The target is the Fe-S cluster assembly protein HesB from Bacilli.

Target sequence: MNITNEAIDFMKDALVEEEIKSVRICTEAGCCGPTLGLIVAAPEATDDVKDFNGLTFAVANDAEAMAENVTLDVESTEDGVSLVLRGLQQTC

Starting nanobody, numbered sequentially along its chain: QVQLQESGGGLVQAGGSLRLSCAASGITGSKNRWAWYRQTPGKQRERIAIISSNGKTSYVDSVKGRFTISRDDAKNTMYLQMNSLIPEDTAVYYCNLLPAGPFGLRYFWGRGTQVTVSS

In silico complex, binder last:
């Protein structure tokens, strides 16, 4: 899974003054079957864990295949700024 | 859809007080992260106060002791109590919200409210 510098900075800023300094990529139910979700949570024992200068980033074991060629990026819209998963195929 | 409505801005004399409010619609629950930002012309928007998901607060030095951030989760509303105002506090004040949820760390911004402190 790839993460842009902009996404790293966004997540670090979002966690300022939070007790948990980690995010976790996991599988979630979606409208077209399982998809990827991002949550603020401590890593689990089987997660693939990386550190980005004080940000702990974990990928759940069951999410690794789906996340392999996905890029976590930031997108600006009229309503705000958000994290987006680029390269995640959805047909719904 | 999440929308933010700021209120309470205006003109006030130095030494005075204002209370800003930011009401959010389209969110549920608690443990949201809220912040106040402000911006003067020609400068970047700066974060001046934050209240974290578990209620921890912090402030920049220029407002510490004068400003108090708080929230009422039942009303989905954040507040900024601004005391002992000085002309340097003149700015557009923006509400910032990071809702709790299962996915999508996404900032939402209010449209801003003008605060003007006259000497």

Every structure and every effect on binding described here is a computer prediction, and none has been measured.

The first step makes three replacements in the binder: K31F in CDR1, N54G in CDR2 and F103H in CDR3. The starting design has no reliable placement on HesB, so the old contacts are unknown. With these replacements in place, predicted binding rises, and the variant becomes the parent, the design on which further changes are made. F31 rests against target L15, E18 and V40, while G54 grazes target E18 and H103 finds no lasting partner. Covering a partly hydrophobic patch with a ring plausibly helps, though the three effects cannot be separated.

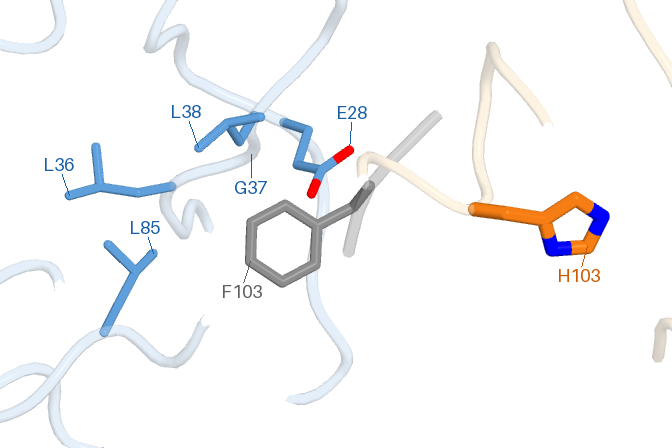
F103H near target E28, L36 and L38, with the old side chain gray, the new one orange and target residues blue. Here and below, any dashes link polar atoms that lie close in one sampled model; the text counts only contacts that most of the models share.

Next come S53R and G104M. Binder S53 hydrogen-bonds to target E18 through both backbone and side chain, and G104 brushes target L38. Here's what the pair does to this binder: it lowers predicted affinity, so the parent stays. The variant cannot be placed reliably, perhaps because long side chains fit poorly where two small ones sat.

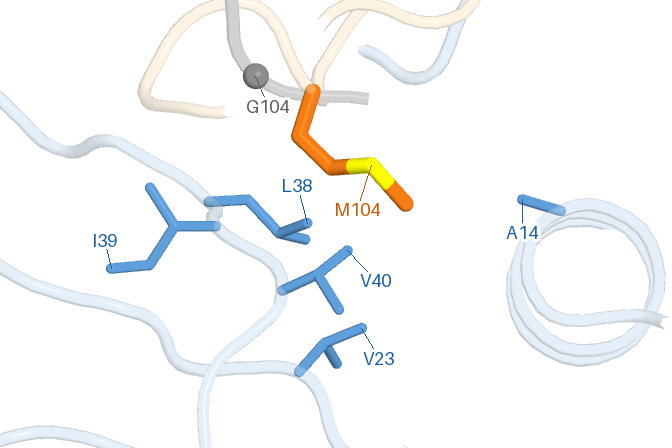
G104M with target A14, V23, L38 and V40.

The following step combines R33H, S52H and L98M. Binder R33 hydrogen-bonds to the backbone of target D13, while S52 and L98 lie against target E17 and A14, respectively. Per the model, the combination probably lowers affinity, and it is dropped. No dependable complex emerges. All three positions face one target helix and the loop after it, so that area may lose several supports at once.

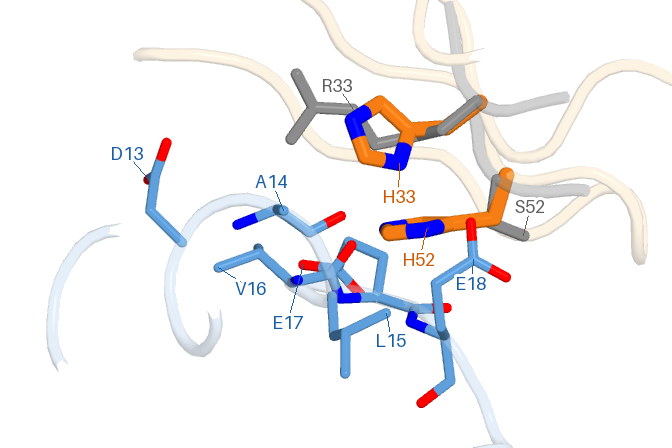
R33H and S52H laid onto the parent's pose, beside target D13 through E18.

K56R and R106T then alter two basic residues. Binder K56 forms a salt bridge with target E17, and R106 leans on target S82. Within the binder, this change increases predicted affinity, and both replacements are kept. R56 preserves the salt bridge, T106 adds a hydrogen bond to S82, and binder Y107 gains a backbone hydrogen bond with target V81. Threonine favors extended conformations, which may help CDR3 line up along the target strand.

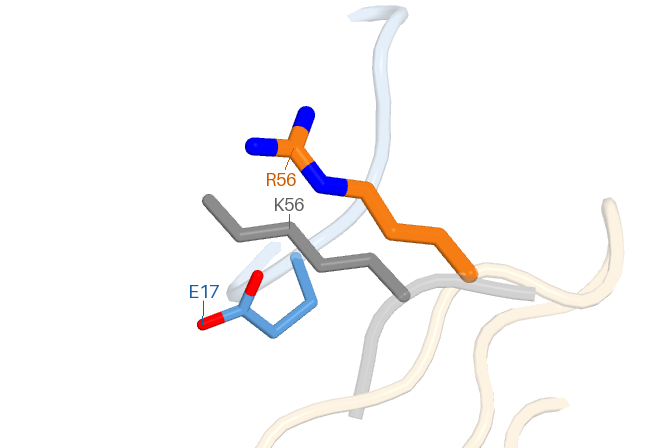
K56R beside target E17.

R56F and P102F exchange the arginine paired with target E17 and a proline that skims target E28. Per the model, they probably impair recognition severely, and neither is kept. The binder no longer has a well-defined position. Phenylalanine cannot form the salt bridge, and removing proline may also alter the shape of CDR3.

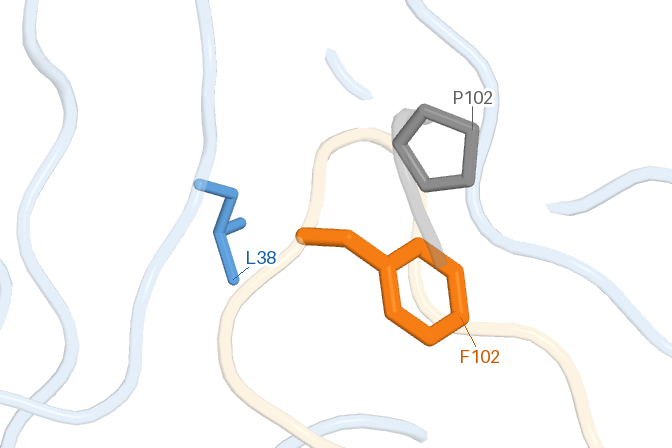
P102F near target L38.

G54L and T106D change a glycine lightly touching target E18 and the threonine hydrogen-bonded to target S82. With both in place, predicted binding falls, and the parent stands. The modelled complex is too uncertain to read. Leucine may strain the CDR2 turn, while aspartate is a poor strand former and adds negative charge against an acidic target.

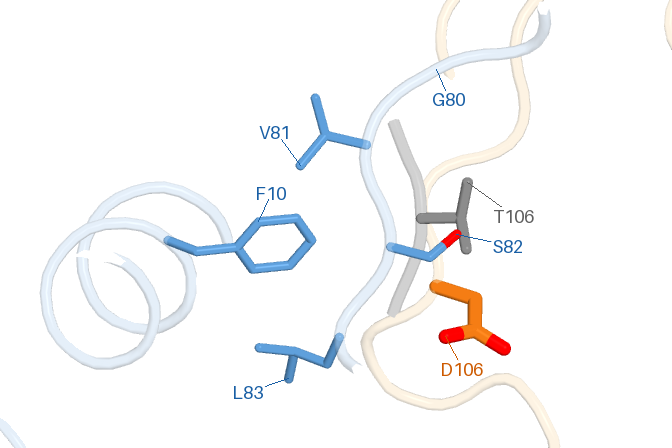
T106D with target F10 and G80 through L83.

Y107K is tried alone. The binder's tyrosine lies against target F10, hydrogen-bonds to D13 and pairs with the backbone of V81. Here's what the replacement does: it lowers computed affinity, and it is set aside. Although lysine could in principle pair with D13, no convincing arrangement appears. In this parent, the ring may be needed to steady the loop.

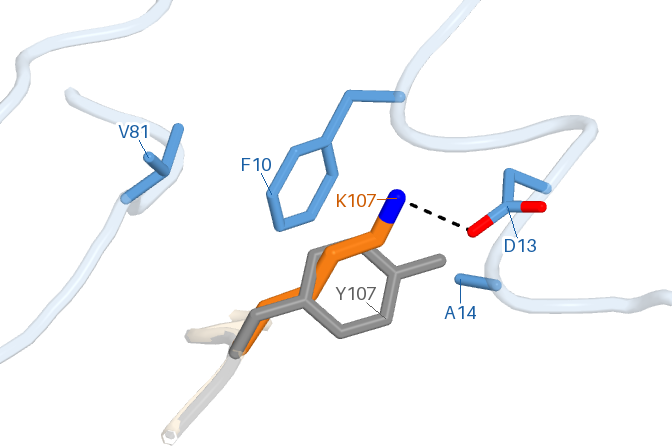
Y107K among target F10, D13, A14 and V81.

The next step joins Y107K to S58R and G104T. Binder S58 hydrogen-bonds to target E17, G104 brushes target L38, and Y107 has the contacts just described. Per the model, the trio probably lowers affinity, so the parent is unchanged. This time the complex is well defined: R58 forms a salt bridge with E17, T104 hydrogen-bonds to the backbone of target L83, and K107 forms a salt bridge with target D13. These contacts look favorable and do not explain the decline.

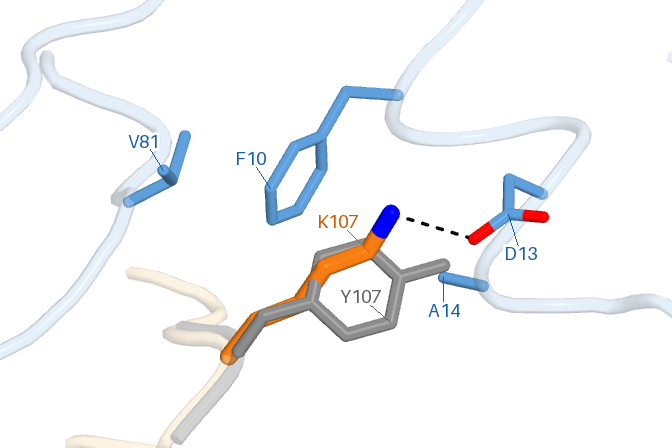
Y107K in the triple variant, with target F10, D13 and V81.

L98I is a conservative replacement in CDR3, where leucine touches target F10 and A14. Within the binder, the change increases predicted affinity and is carried forward. I98 rests on A14 alone, so added contacts do not account for the gain. Branching closer to the backbone may help set the base of the loop.

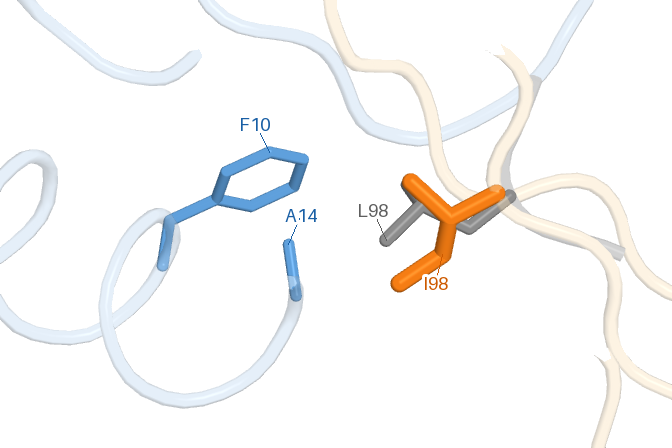
L98I beside target F10 and A14.

G104T and Y107K now return on the I98 parent. G104 still just reaches target L38, and Y107 engages target F10, D13 and V81. Per the model, the pair probably enhances recognition, and it joins the parent. T104 bonds to the backbone of target L83, and K107 forms a salt bridge with D13 while holding F10 and V81. Binder H103 gains hydrogen bonds to target E28 and the L38 backbone, and T106 regains one to target S82, although binder I50 leaves target E17.

Lysine at 107 thus seems to depend on its surroundings. This variant differs from the earlier trio both in having I98 and in lacking R58, and either could matter.

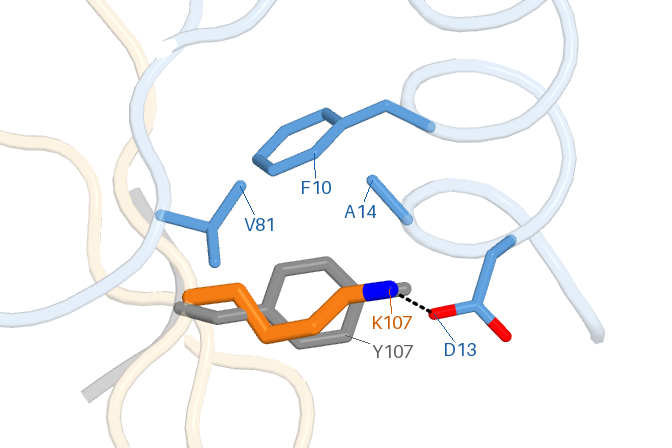
Y107K, made together with G104T, near target F10, D13 and V81.

R56Y, T104I and L105M follow. R56 pairs with target E17 and T104 bonds to target L83. Binder L105 nestles among target F10, L38, V40 and L83, and also pairs with the L83 backbone. With these replacements in place, predicted binding falls sharply, and they are discarded. No trustworthy placement remains. Tyrosine lacks the charge and isoleucine the hydroxyl that the old contacts used, which may explain the loss whatever methionine contributes.

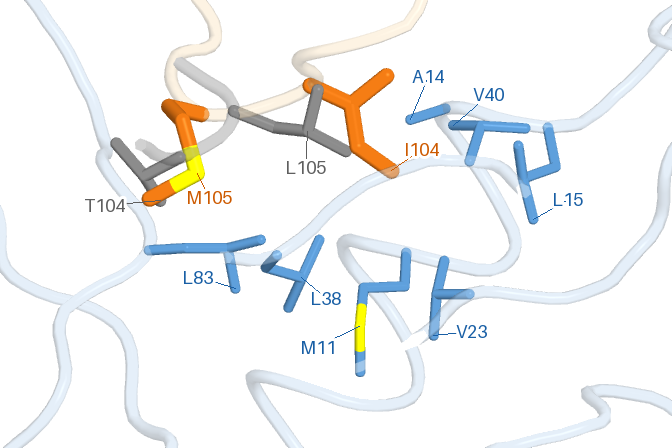
L105M and T104I with target M11, L38, V40 and L83.

Another step makes S52G, R56Q and L105I. Binder S52 bonds to the backbone of target E17 and lies against E17 and E18, R56 supplies its salt bridge, and L105 occupies the hydrophobic pocket. Here's what the set does: it lowers expected affinity, leaving the parent in place. G52 and Q56 make only glancing contacts, and I105 misses target V40. Binder I50 returns to E17, but apparently cannot make up for a looser fit in both areas.

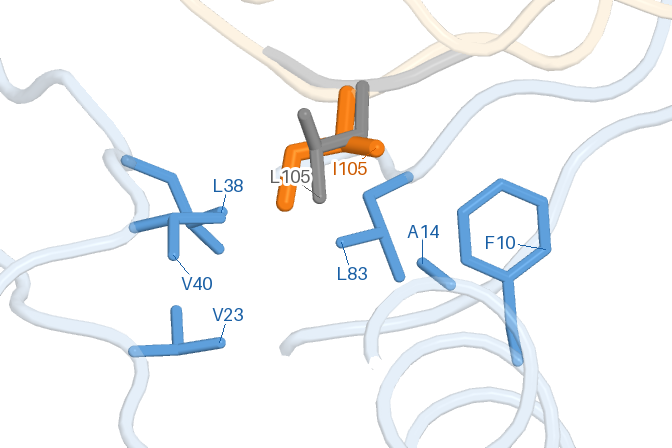
L105I among target F10, L38, V40 and L83.

T106I and K107F put hydrophobic side chains where the binder has a hydrogen bond to target S82 and a salt bridge to target D13. Per the model, they probably lower affinity a great deal, and both are dropped. The variant finds no clear position on HesB. Neither new side chain can make those polar interactions, a likely cost since even tyrosine at 107 offered D13 a hydroxyl.

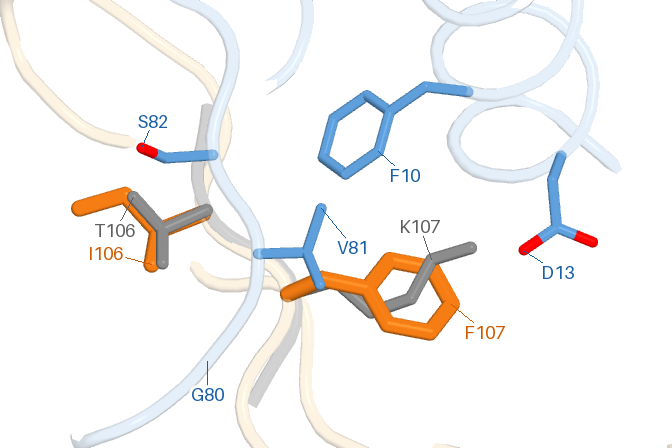
K107F and T106I with target F10, D13, V81 and S82.

R56P, T104N and F108L change residues that meet target E17, L83 and D79, respectively. Within the binder, the combination greatly decreases predicted affinity and is not retained. N104 still bonds to L83, L108 still touches D79, and the backbones of binder G54 and W109 gain bonds to target E18 and D79. However, P56 loses the salt bridge and binder S53 loses a hydrogen bond to E18. Proline may be distorting CDR2 as well as removing its charge.

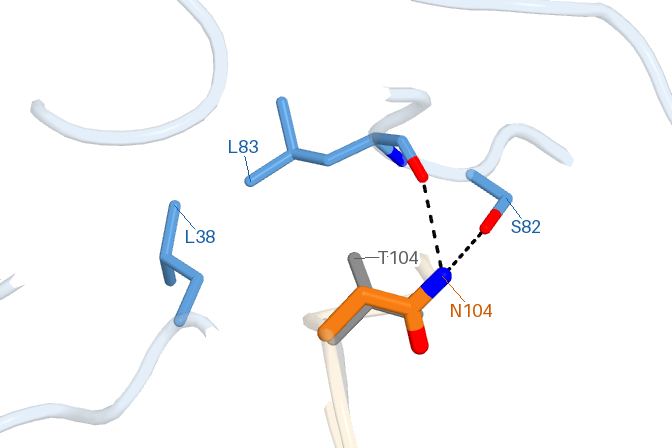
T104N near target L38, S82 and L83.

Next are F31V, R33L and S52I. F31 covers target L15, E18 and V40, R33 now forms a salt bridge with target D13 and touches A14, and S52 bonds to the backbone of target E17. Per the model, these replacements probably impair recognition badly, so the parent stays. With no credible complex to inspect, the likely causes are a smaller hydrophobic surface at 31 and the loss of polar groups at 33 and 52.

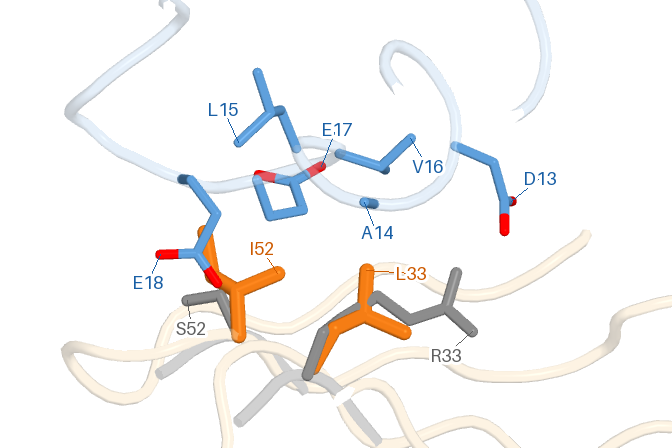
S52I and R33L laid onto the parent's pose, beside target D13 through E18.

S58R and L105F enlarge the serine bonded to target E17 and the leucine in the pocket of target F10, L38, V40 and L83. With the two in place, predicted binding falls steeply, and the variant is set aside. R58 makes a salt bridge with E17, and F105 additionally reaches target A14 and V23. Yet binder H103 and T104 lose their hydrogen bonds to the backbones of target L38 and L83, suggesting that the ring displaces its neighbors in this loop.

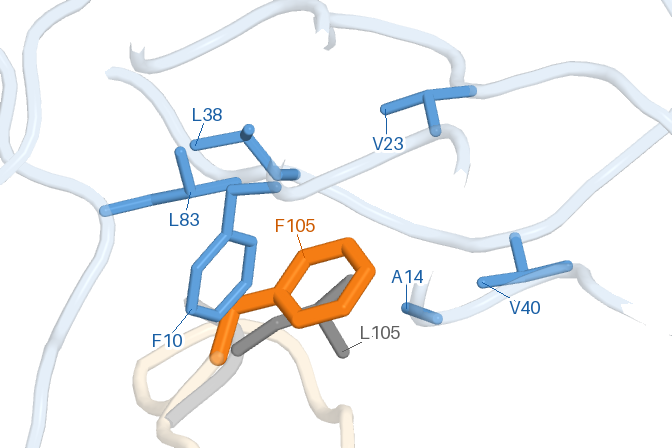
L105F with target F10, A14, V23, L38, V40 and L83.

S58R and L105F are then combined with P99A. S58 and L105 start from the same contacts, and binder P99 has no consistent partner on the target. Here's what the three do together: they raise predicted affinity and give a new parent. R58 again pairs with target E17. F105 now reaches target M11 instead of A14 and V23, and the bonds from H103 and T104 survive. Binder F31 and R33 add packing on target A14 and D13, while target E18 trades a hydrogen bond from binder S53 for one from G54.

Only P99A separates this variant from the previous one, so it accounts for the reversal, even though A99 makes no steady contact either. Removing proline's constraint plausibly lets CDR3 accommodate the ring.

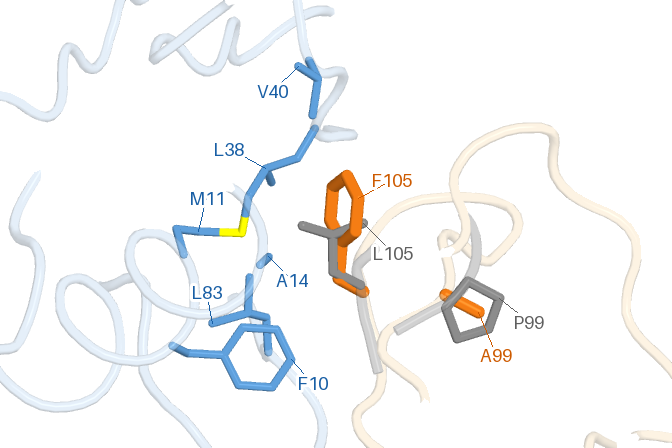
L105F and P99A with target F10, M11, L38, V40 and L83.

F31L, I98V and K107D shrink two side chains and reverse a charge. F31 covers target A14, L15, E18 and V40, I98 touches target F10, D13 and A14, and K107 pairs with D13. Per the model, the set probably lowers affinity by a wide margin, and it is dropped. L31 keeps only E18 and V40, V98 keeps only A14, and binder R33 loses its packing on D13 and A14. D107 retains the backbone bond with target V81 but loses the salt bridge. Thinner packing and repulsion from D13 could both contribute.

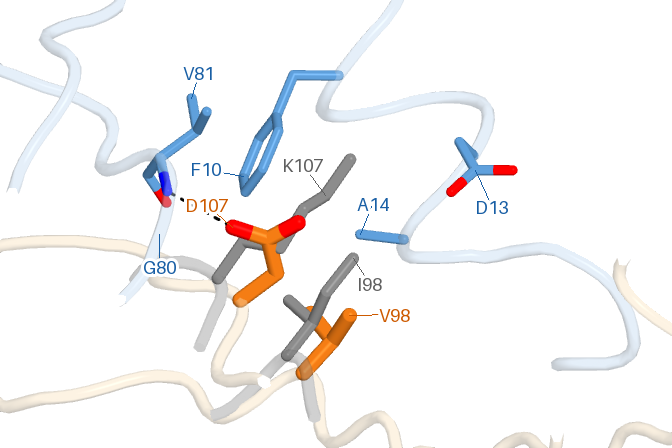
K107D and I98V with target F10, D13, A14 and V81.

The best design overall is the parent formed by adding S58R, P99A and L105F. It also carries K31F, N54G, K56R, L98I, F103H, G104T, R106T and Y107K, and it is predicted to bind far better than the start, with a confidently modelled interface.

Final sequence: QVQLQESGGGLVQAGGSLRLSCAASGITGSFNRWAWYRQTPGKQRERIAIISSGGRTRYVDSVKGRFTISRDDAKNTMYLQMNSLIPEDTAVYYCNLIAAGPHTFTKFWGRGTQVTVSS

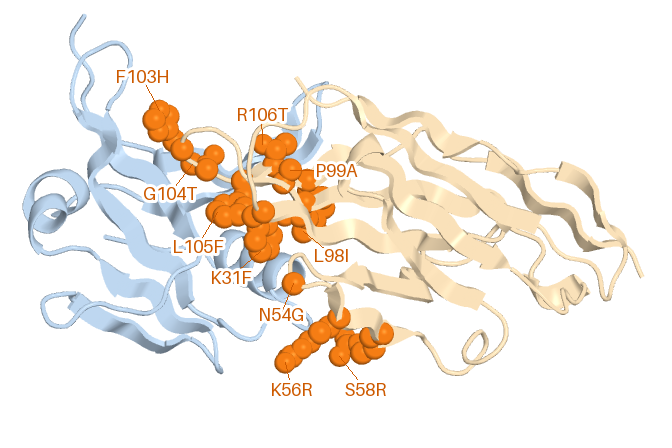
The whole final complex, with the target pale blue, the binder pale orange and side chains that differ from the start as orange spheres.

The predictions favor a binder whose CDR3 runs along the target's strands, with the backbones of positions 103, 105 and 107 bonded to target L38, L83 and V81. Threonines at 104 and 106 add hydrogen bonds to target L83 and S82, and histidine at 103 reaches target E28. Hydrophobic bulk is favored at binder F31, over target A14, L15 and V40, at I98, against the target helix, and at 105, in the pocket around target F10 and L38. Phenylalanine at 105 is favored here only when alanine replaces the proline at 99.

Around this core, the model prefers positive charge facing the target's acids. In the final complex, binder R33, framework R47 and K107 pair with target D13, R58 pairs with target E17, and R56 has shifted to target E19. Small residues at binder positions 52 to 54 hydrogen-bond to the loop carrying target E17 and E18.

The predictions disfavor variants that put bulk into that turn, remove the charge at 33 or 56, shrink F31, make 104 or 106 hydrophobic, or place aspartate at 106 or 107, although these lessons come from grouped replacements. They also suggest that extra pocket contacts are worth having only when the neighboring hydrogen bonds to the target backbone stay intact.